Editing a minibinder against a YbaK domain protein

A glycine in a loop just beyond a helix, with only backbone to offer a partner, sat in the middle of our site. It belonged to the target, a YbaK/aminoacyl-tRNA synthetase-associated domain-containing protein from Gammaproteobacteria.

Here was the target: MDIKALLAELGITYRWFAIAPCETCEESSRLLPDNRPGVGTKNLLLQDRKGRHYFLLVIEEHKVADLKRLAQQLETSRLSMVRAETLQDLLGVTRGSVSLFALLNDPEQRVQLLLDKDLLTATHWDAHPNRNDAVLILSREDWQTYFSYLQRDWQTVTV

And here was our first baseline, a 65-residue minibinder: MTKEEEIQEDLRLFPKALKGAKRYFQQKMKKKGLSKKEKAELTEAYIKRLGKIVEQYEQLQKELQ

Predicted starting complex, target first:
């Protein structure tokens, strides 16, 4: 899927930035303009204990998610990170490339989208466009346009 | 791809972005039961989106030089 072409087709404006690959989430932020709109993100693909339910949790990059608190909110068993094989099976991406754009690979909506309340206060935030060496930054309004295209709702969580 | 090649790709997508913004606006305007105020708000949002697209195009052109 050509993500830039899709976003153009939806009338979505984005800013593109090159970054250092995956291990440098904080280092990538240092390479971006100081006054860039919005925030960087972390993307956690999670499962319940028996692997019956999958969740994509998106939070601001410097935040540490309290997965026990999240499991209580979702009324589910203990949450854990999925294995690389499961990540590939569900979303067709490697761990360093997990983002909101990976949901294009989940038309059956096997993965439930969770957005952190704090993230939703930002006017813009980033996502990897199926590459670990770049990010696209979209406005909150344009993210909502993208979710509408996917025919997806999200659940707001506090982590 | 080089940074220059990425910018050229973004510029090449500009006509598609304009068409996409227009299509999105037209689909919103087809919704039944829209008040005059709601139609005006949609039109204003569309004009603003077009302005953002043009500004981005101009910024990318400057970066290419």
């Amino acid at each position: 899927m050509d993500i830039k072409a899709l976003l153009a087709e939806l009338g979505i404006t984005y800013r593109w930035f090159a970054i250092a690959p995956c291990e440098t989430c904080e280092e990538s932020s240092r390479l971006l303009p100081d006054n860039r709109p919005g925030v960087g993100t972390k993307n956690l693909l999670l499962q319940d204990r028996k692997g019956r339910h999958y969740f994509l949790l998106v939070i601001e990059e410097h935040k540490v998610a309290d997965l026990k608190r999240l499991a209580q909110q979702l009324e589910t068993s203990r949450l854990s990170m999925v294995r690389a094989e499961t990540l590939q099976d569900l979303l067709g991406v490697t761990r360093g490339s997990v983002s909101l754009f990976a949901l294009l690979n989940d038309p059956e909506q096997r993965v439930q989208l969770l957005l952190d309340k704090d993230l939703l206060t930002a006017t813009h935030w980033d996502a990897h466009p199926n590459r670990n060496d770049a990010v696209l930054i979209l406005s909150r309004e344009d993210w909502q346009t993208y979710f509408s295209y996917l025919q997806r709702d999200w659940q707001t969580v506090t982590v | 791809m080089t940074k220059e090649e990425e910018i050229q790709e973004d510029l090449r997508l500009f006509p598609k972005a304009l068409k996409g913004a227009k299509r999105y606006f037209q689909q919103k305007m087809k919704k039944k039961g829209l008040s005059k105020k709601e139609k005006a708000e949609l039109t204003e949002a569309y004009i603003k989106r077009l302005g953002k697209i043009v500004e981005q195009y101009e910024q990318l052109q400057k970066e290419l030089q």

Every structure and every effect on binding was computed, not measured.

The binder's first helix lay along the target's Lys4, Ala5, Ala8 and Glu9. Its second reached that glycine, Gly11, and the target's Thr13, Tyr14 and Asp142.

Round one put glutamine in place of Arg49, on the second helix. Next to the baseline, the variant was predicted to bind worse. Arginine had hydrogen-bonded to the target's Gly11 backbone and paired with its Asp142. The variant had no reliable pose to explain the decline.

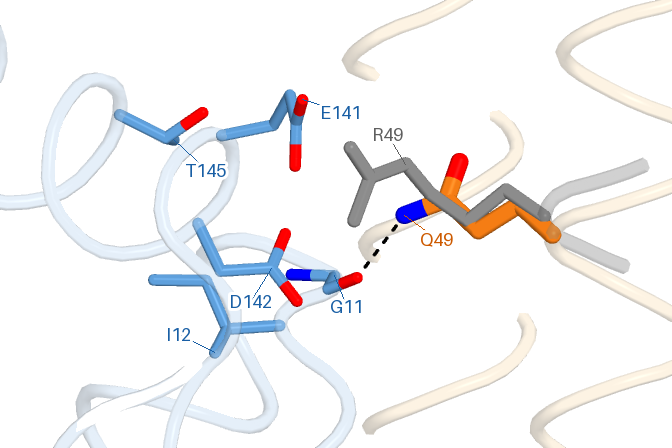
Glutamine in place of Arg49 near target Gly11 and Asp142, with the old side chain gray, the new orange and target residues blue. In every panel, a dashed line is a polar contact in that particular model; the text goes by what most predictions agree on, which may be fewer bonds.

In round two, with phenylalanine in place of Leu13, the binder was expected to underperform the baseline badly. This first-helix leucine had rested against the target's Lys4 and Ala5. Perhaps a ring suited that spot poorly, though the variant's placement was uncertain.

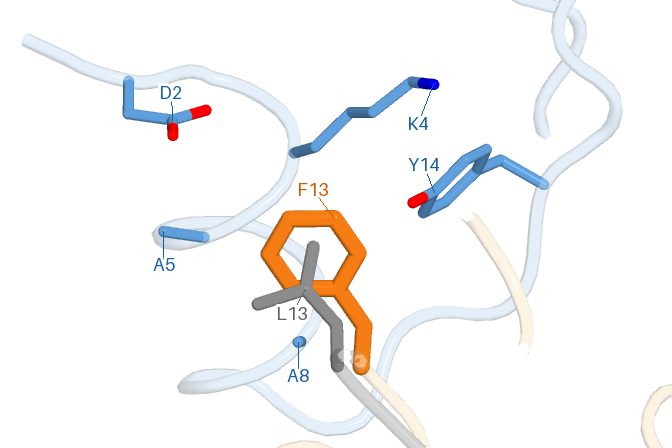
Phenylalanine in place of Leu13, near target Lys4 and Ala5.

Round three put methionine in place of Lys16 and valine in place of Tyr24, which strengthened predicted binding. Methionine kept lysine's contacts with the target's Ala8 and Glu9 and added Ala5, plausibly because a flexible, nonpolar chain suits alanine methyl groups. Valine grazed the target's Leu10, where tyrosine had made no lasting contact. Binder Arg23 lost its salt bridge to target Glu9. Both edits were kept, their separate contributions unknown.

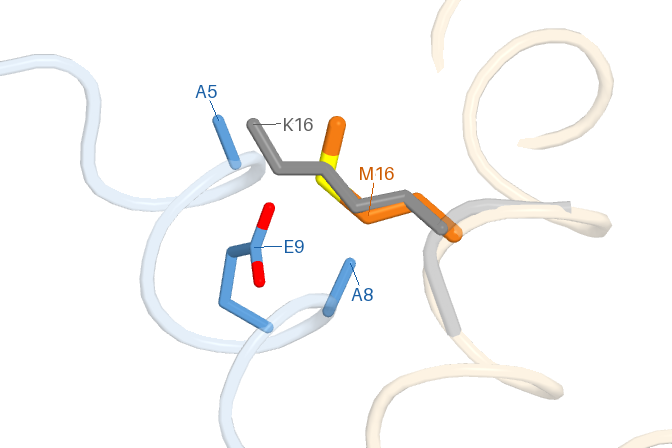
Methionine in place of Lys16, near target Ala5, Ala8 and Glu9.

With aspartate in place of Leu13 and isoleucine in place of Leu64, round four's modelled binder held the target far less firmly. No dependable pose emerged. Leu64 had lacked a regular partner, so suspicion fell on putting a charge into Leu13's packing site.

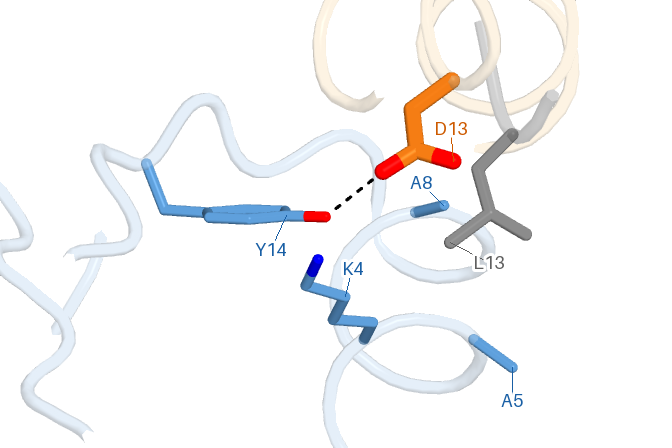
Aspartate in place of Leu13, near target Lys4 and Ala5.

So, round five, glutamine in place of Arg49 again, versus the current baseline: the variant was predicted to bind far tighter, and was kept. Glutamine preserved the bond to the target's Gly11 backbone and traded the Asp142 salt bridge for a hydrogen bond. Binder Lys52 gained a hydrogen bond to target Ser139, and binder Leu13 reached target Ala8. Given round one, this edit's value evidently depended on the surrounding sequence.

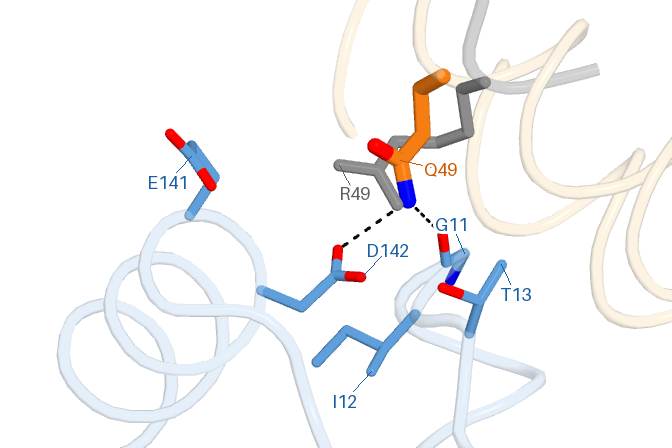
Glutamine in place of Arg49, near target Gly11, Thr13 and Asp142.

For round six, glutamate in place of Met16, the model reported impaired binding. Methionine had covered the target's Ala5, Ala8 and Glu9, whereas glutamate only brushed Ala8. Lost packing, and an acid near an acid, were likely causes.

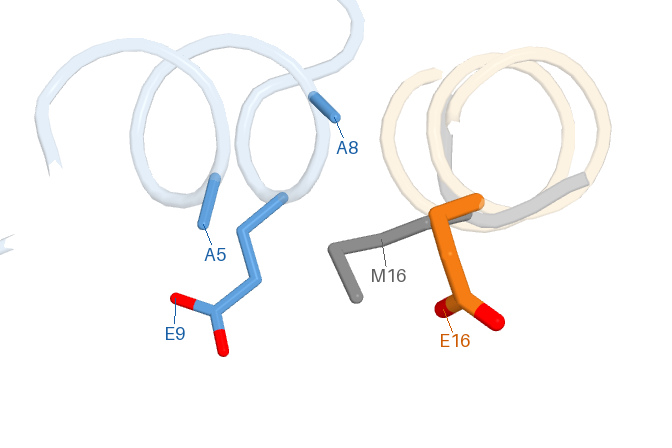
Glutamate in place of Met16, near target Ala5, Ala8 and Glu9.

Round seven put arginine in place of Lys52. Beside the baseline, its computed binding was far worse. Lysine had engaged the target's Ser139 and Asp142; arginine paired with its Glu141 instead, and binder Gln49 also lost Asp142. Positive charge alone apparently could not preserve this network.

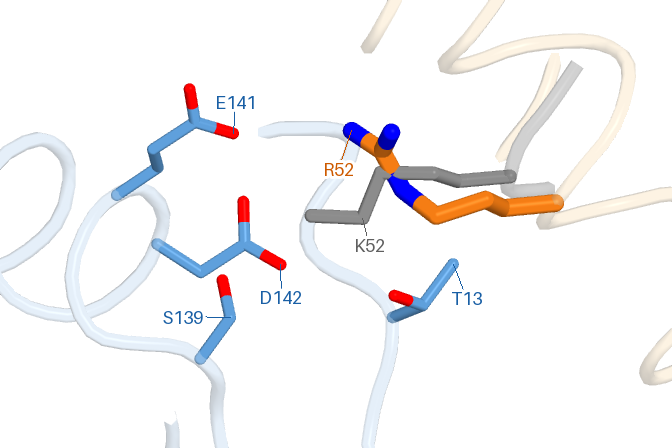
Arginine in place of Lys52, near target Ser139, Glu141 and Asp142.

Carrying asparagine in place of Asp10 and tyrosine in place of Val24, round eight's binder was expected to fall far below the baseline. Aspartate had bonded to the target's Lys4 and Tyr14, and valine had leaned on its Leu10. The new pose was unreliable, and neither edit could be singled out.

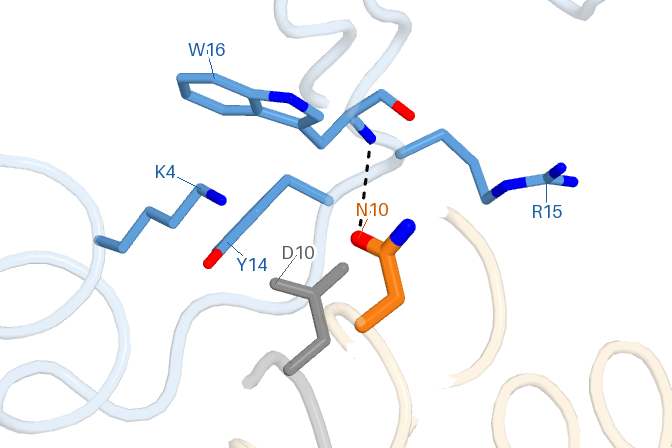
Asparagine in place of Asp10, near target Lys4 and Tyr14.

Round nine combined asparagine in place of Asp10 with glutamate in place of Leu60, and strengthened predicted binding. Both were kept. Asparagine gave up aspartate's contacts, while position 60 went from skimming the target's Arg15 to skimming its Tyr14, which explained little. The gain may have come from rearranged salt bridges: binder Glu9 took over target Lys4 from binder Glu6, and binder Arg12 paired with target Asp2.

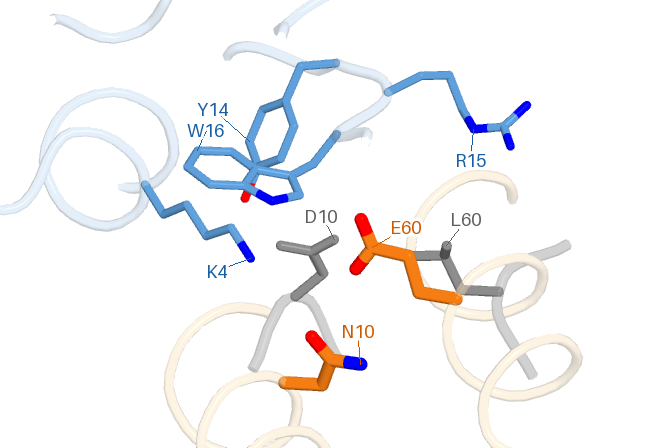
Asparagine in place of Asp10 and glutamate in place of Leu60, near target Lys4, Tyr14 and Arg15.

With glutamine in place of Glu9 and tyrosine in place of Gln56, round ten's modelled binder held on much less firmly. The salt bridge to target Lys4 became a hydrogen bond. Tyrosine lay against target Tyr14 but lacked Gln56's bond to that residue's backbone, and binder Glu63 lost target Arg15. Any of these losses could have mattered.

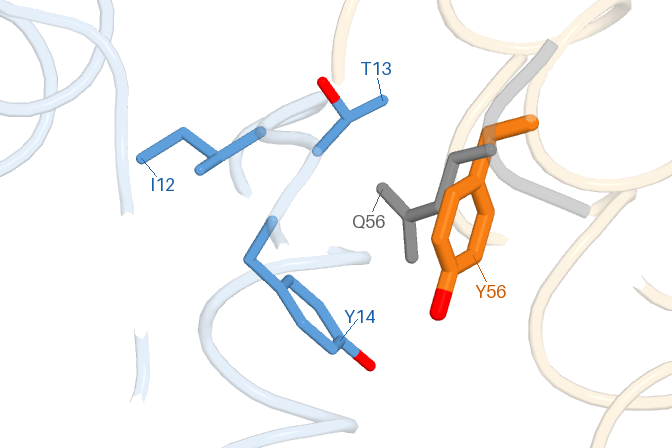
Tyrosine in place of Gln56, near target Thr13 and Tyr14.

Round eleven set tyrosine in place of Leu13 and asparagine in place of Gln56 against the baseline: predicted binding was far weaker. Tyrosine added a hydrogen bond to target Asp2, but binder Ala17 left target Ala8. The shorter asparagine kept the target's Tyr14 backbone bond while missing its Thr13. The extra bond apparently could not repay the lost packing.

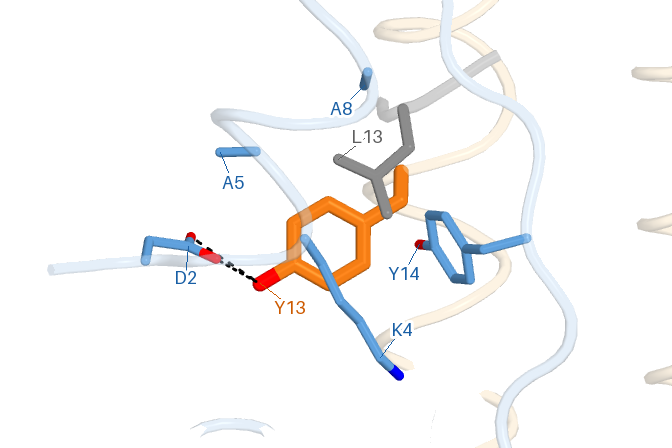
Tyrosine in place of Leu13, near target Asp2, Lys4 and Ala5.

For round twelve, alanine in place of Met16 and leucine in place of Gln56, the model returned greatly impaired binding. Alanine surrendered the packing against target Ala5 and Glu9. Leucine met target Arg15, but its side chain could not hydrogen-bond to the neighbouring backbone. The binder shifted, losing hydrogen bonds to target Ser139 and Asp142.

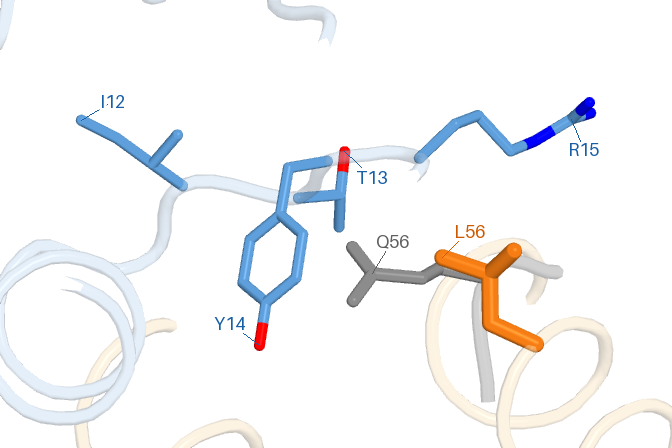
Leucine in place of Gln56, near target Tyr14 and Arg15.

Round thirteen put glutamate in place of both Ala21 and Gln59. Compared with the baseline, it was predicted to bind far worse. Alanine had only grazed the target's Leu10 and Gly11, and glutamine its Arg15. With no trustworthy new pose, those light contacts left the drop unexplained.

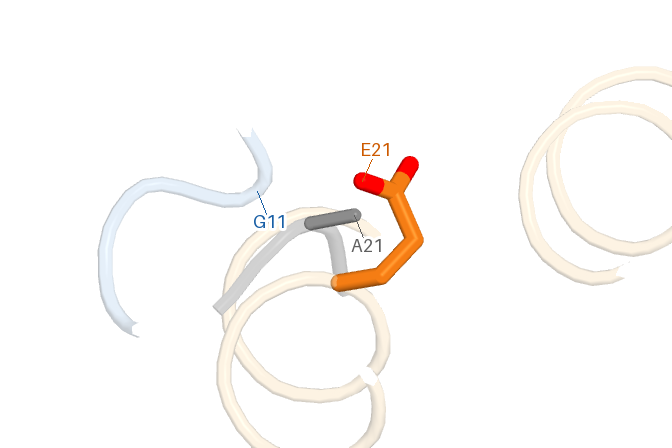
Glutamate in place of Ala21, near target Gly11.

Given tyrosine in place of Lys52 and glutamate in place of Gln56, round fourteen's binder was expected to trail the baseline by far. It could not be placed reliably. Both original residues had touched target Thr13, and losing their bonds to the target's Ser139, Asp142 and Tyr14 backbone was a plausible cause.

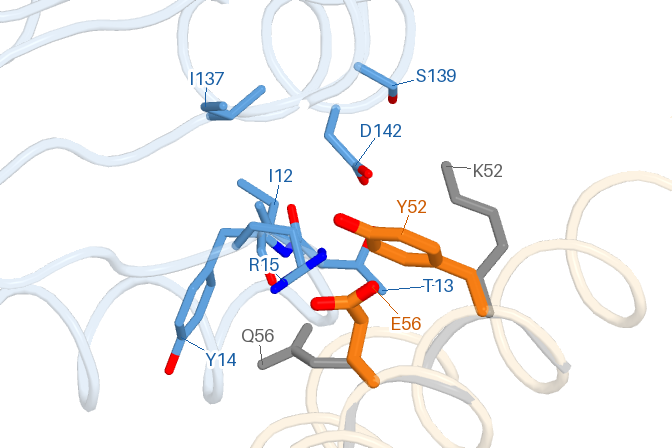
Tyrosine in place of Lys52 and glutamate in place of Gln56, laid onto the earlier pose near target Thr13, Tyr14, Ser139 and Asp142.

In round fifteen, phenylalanine in place of Val24 and lysine in place of Gln49 weakened predicted binding. Phenylalanine lost valine's contact with target Leu10. Lysine kept the target's Gly11 bond and paired with its Asp142, while binder Lys52 lost both polar partners, suggesting that the two lysines competed.

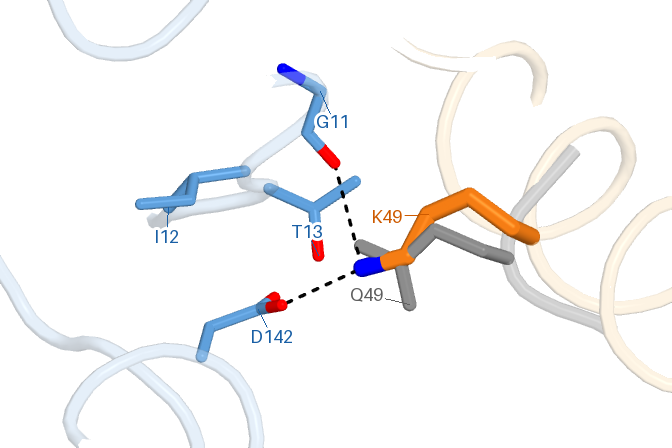
Lysine in place of Gln49, near target Gly11 and Asp142.

With leucine in place of Lys52 and aspartate in place of Glu63, round sixteen's computed grip was far looser. Leucine still touched the target's Thr13 but could not bond to its Ser139 or Asp142. Aspartate, perhaps too short, lost the salt bridge to target Arg15.

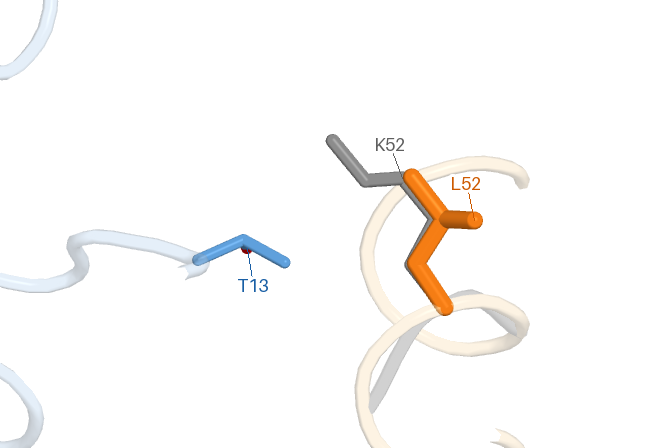
Leucine in place of Lys52 near target Thr13, with the old binder laid onto the new pose.

So, round seventeen, phenylalanine in place of Leu13 and asparagine in place of Gln49, versus the baseline: far weaker predicted binding. The ring kept leucine's partners, though it had fared poorly alone in round two. Asparagine reached the target's Gly11 but not its Asp142, and binder Lys52 lost target Ser139, hinting that glutamine's length mattered.

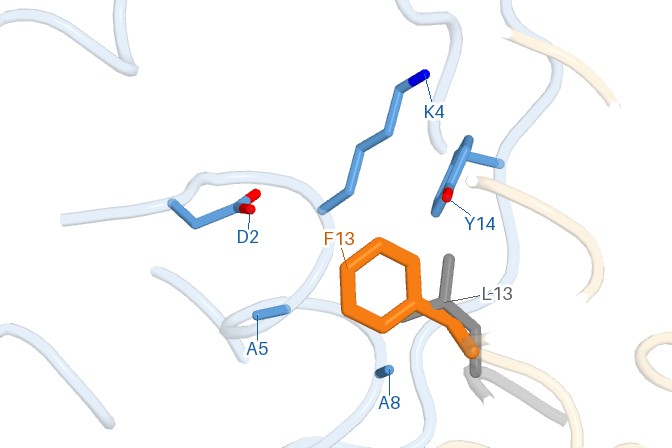
Phenylalanine in place of Leu13, near target Lys4 and Ala5.

For round eighteen, lysine in place of Ile53, the model showed severely impaired binding. Isoleucine had nestled against the target's Gly11 and Thr13. Lysine hydrogen-bonded to both and paired with target Asp142, but the pose moved, and binder Leu13 and Met16 left target Ala5. New bonds on one helix seemingly cost packing on the other.

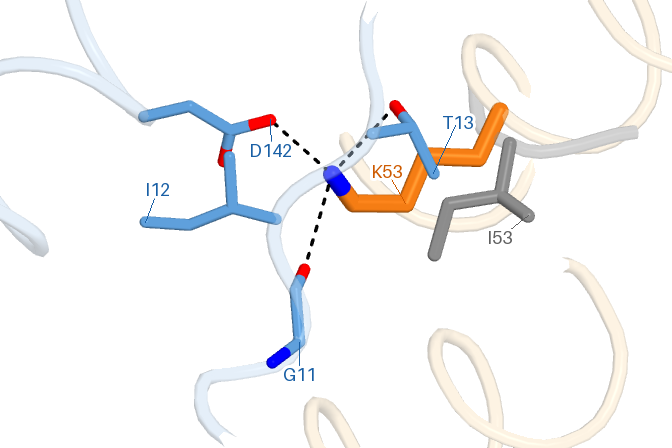
Lysine in place of Ile53 near target Gly11, Thr13 and Asp142, with the old binder laid onto the new pose.

Round nineteen put phenylalanine in place of Ala17 and asparagine in place of Gly20. Next to the baseline, modelled binding was far worse. Both small residues had faced target Ala8. Now asparagine lay there, while phenylalanine met target Thr13 and Tyr14 in a different pose, probably because the original left too little room.

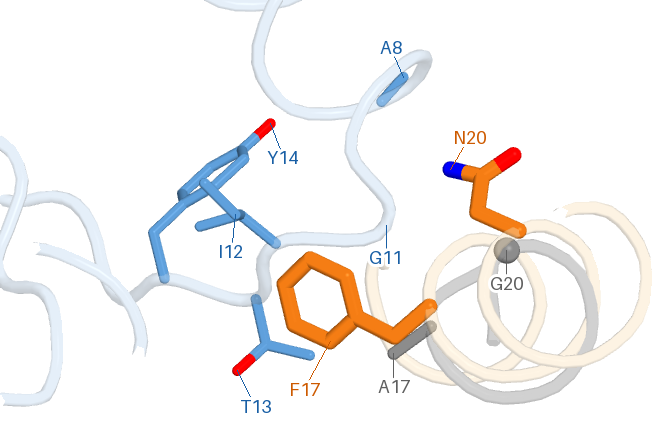
Phenylalanine in place of Ala17 and asparagine in place of Gly20 near target Ala8, Thr13 and Tyr14, with the old binder laid onto the new pose.

The best design was therefore round nine's, carrying Asn10, Met16, Val24, Gln49 and Glu60, and predicted to bind far better than the start through a confidently modelled interface.

Its sequence was: MTKEEEIQENLRLFPMALKGAKRVFQQKMKKKGLSKKEKAELTEAYIKQLGKIVEQYEQEQKELQ

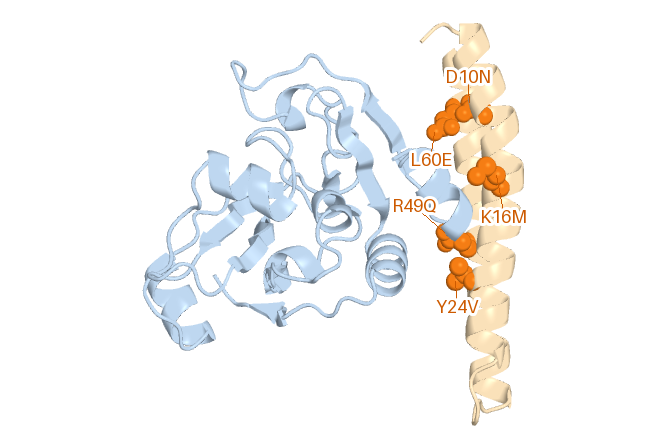
The final complex, with the target pale blue, the binder pale orange and side chains changed from the start as orange spheres.

What did this target want? Against its Ala5, Ala8 and Leu10, the predictions favored nonpolar, nonaromatic side chains, the binder's Leu13, Met16 and Val24, with small residues at 17 and 20. Along its loop, they favored binder Ile53 for packing, and Gln49 and Gln56 for backbone hydrogen bonds. Binder Gln49 and Lys52 shared target Asp142, the lysine also reaching target Ser139. At the edges, binder Glu9, Arg12 and Glu63 complemented target Lys4, Asp2 and Arg15, respectively.

Several of these preferences rested on paired edits. The clearest things to avoid, from single edits, were phenylalanine at binder position 13, glutamate at 16, arginine at 52 and lysine at 53. Overall, the predictions favored keeping both helices seated over adding bonds that disturbed their fit.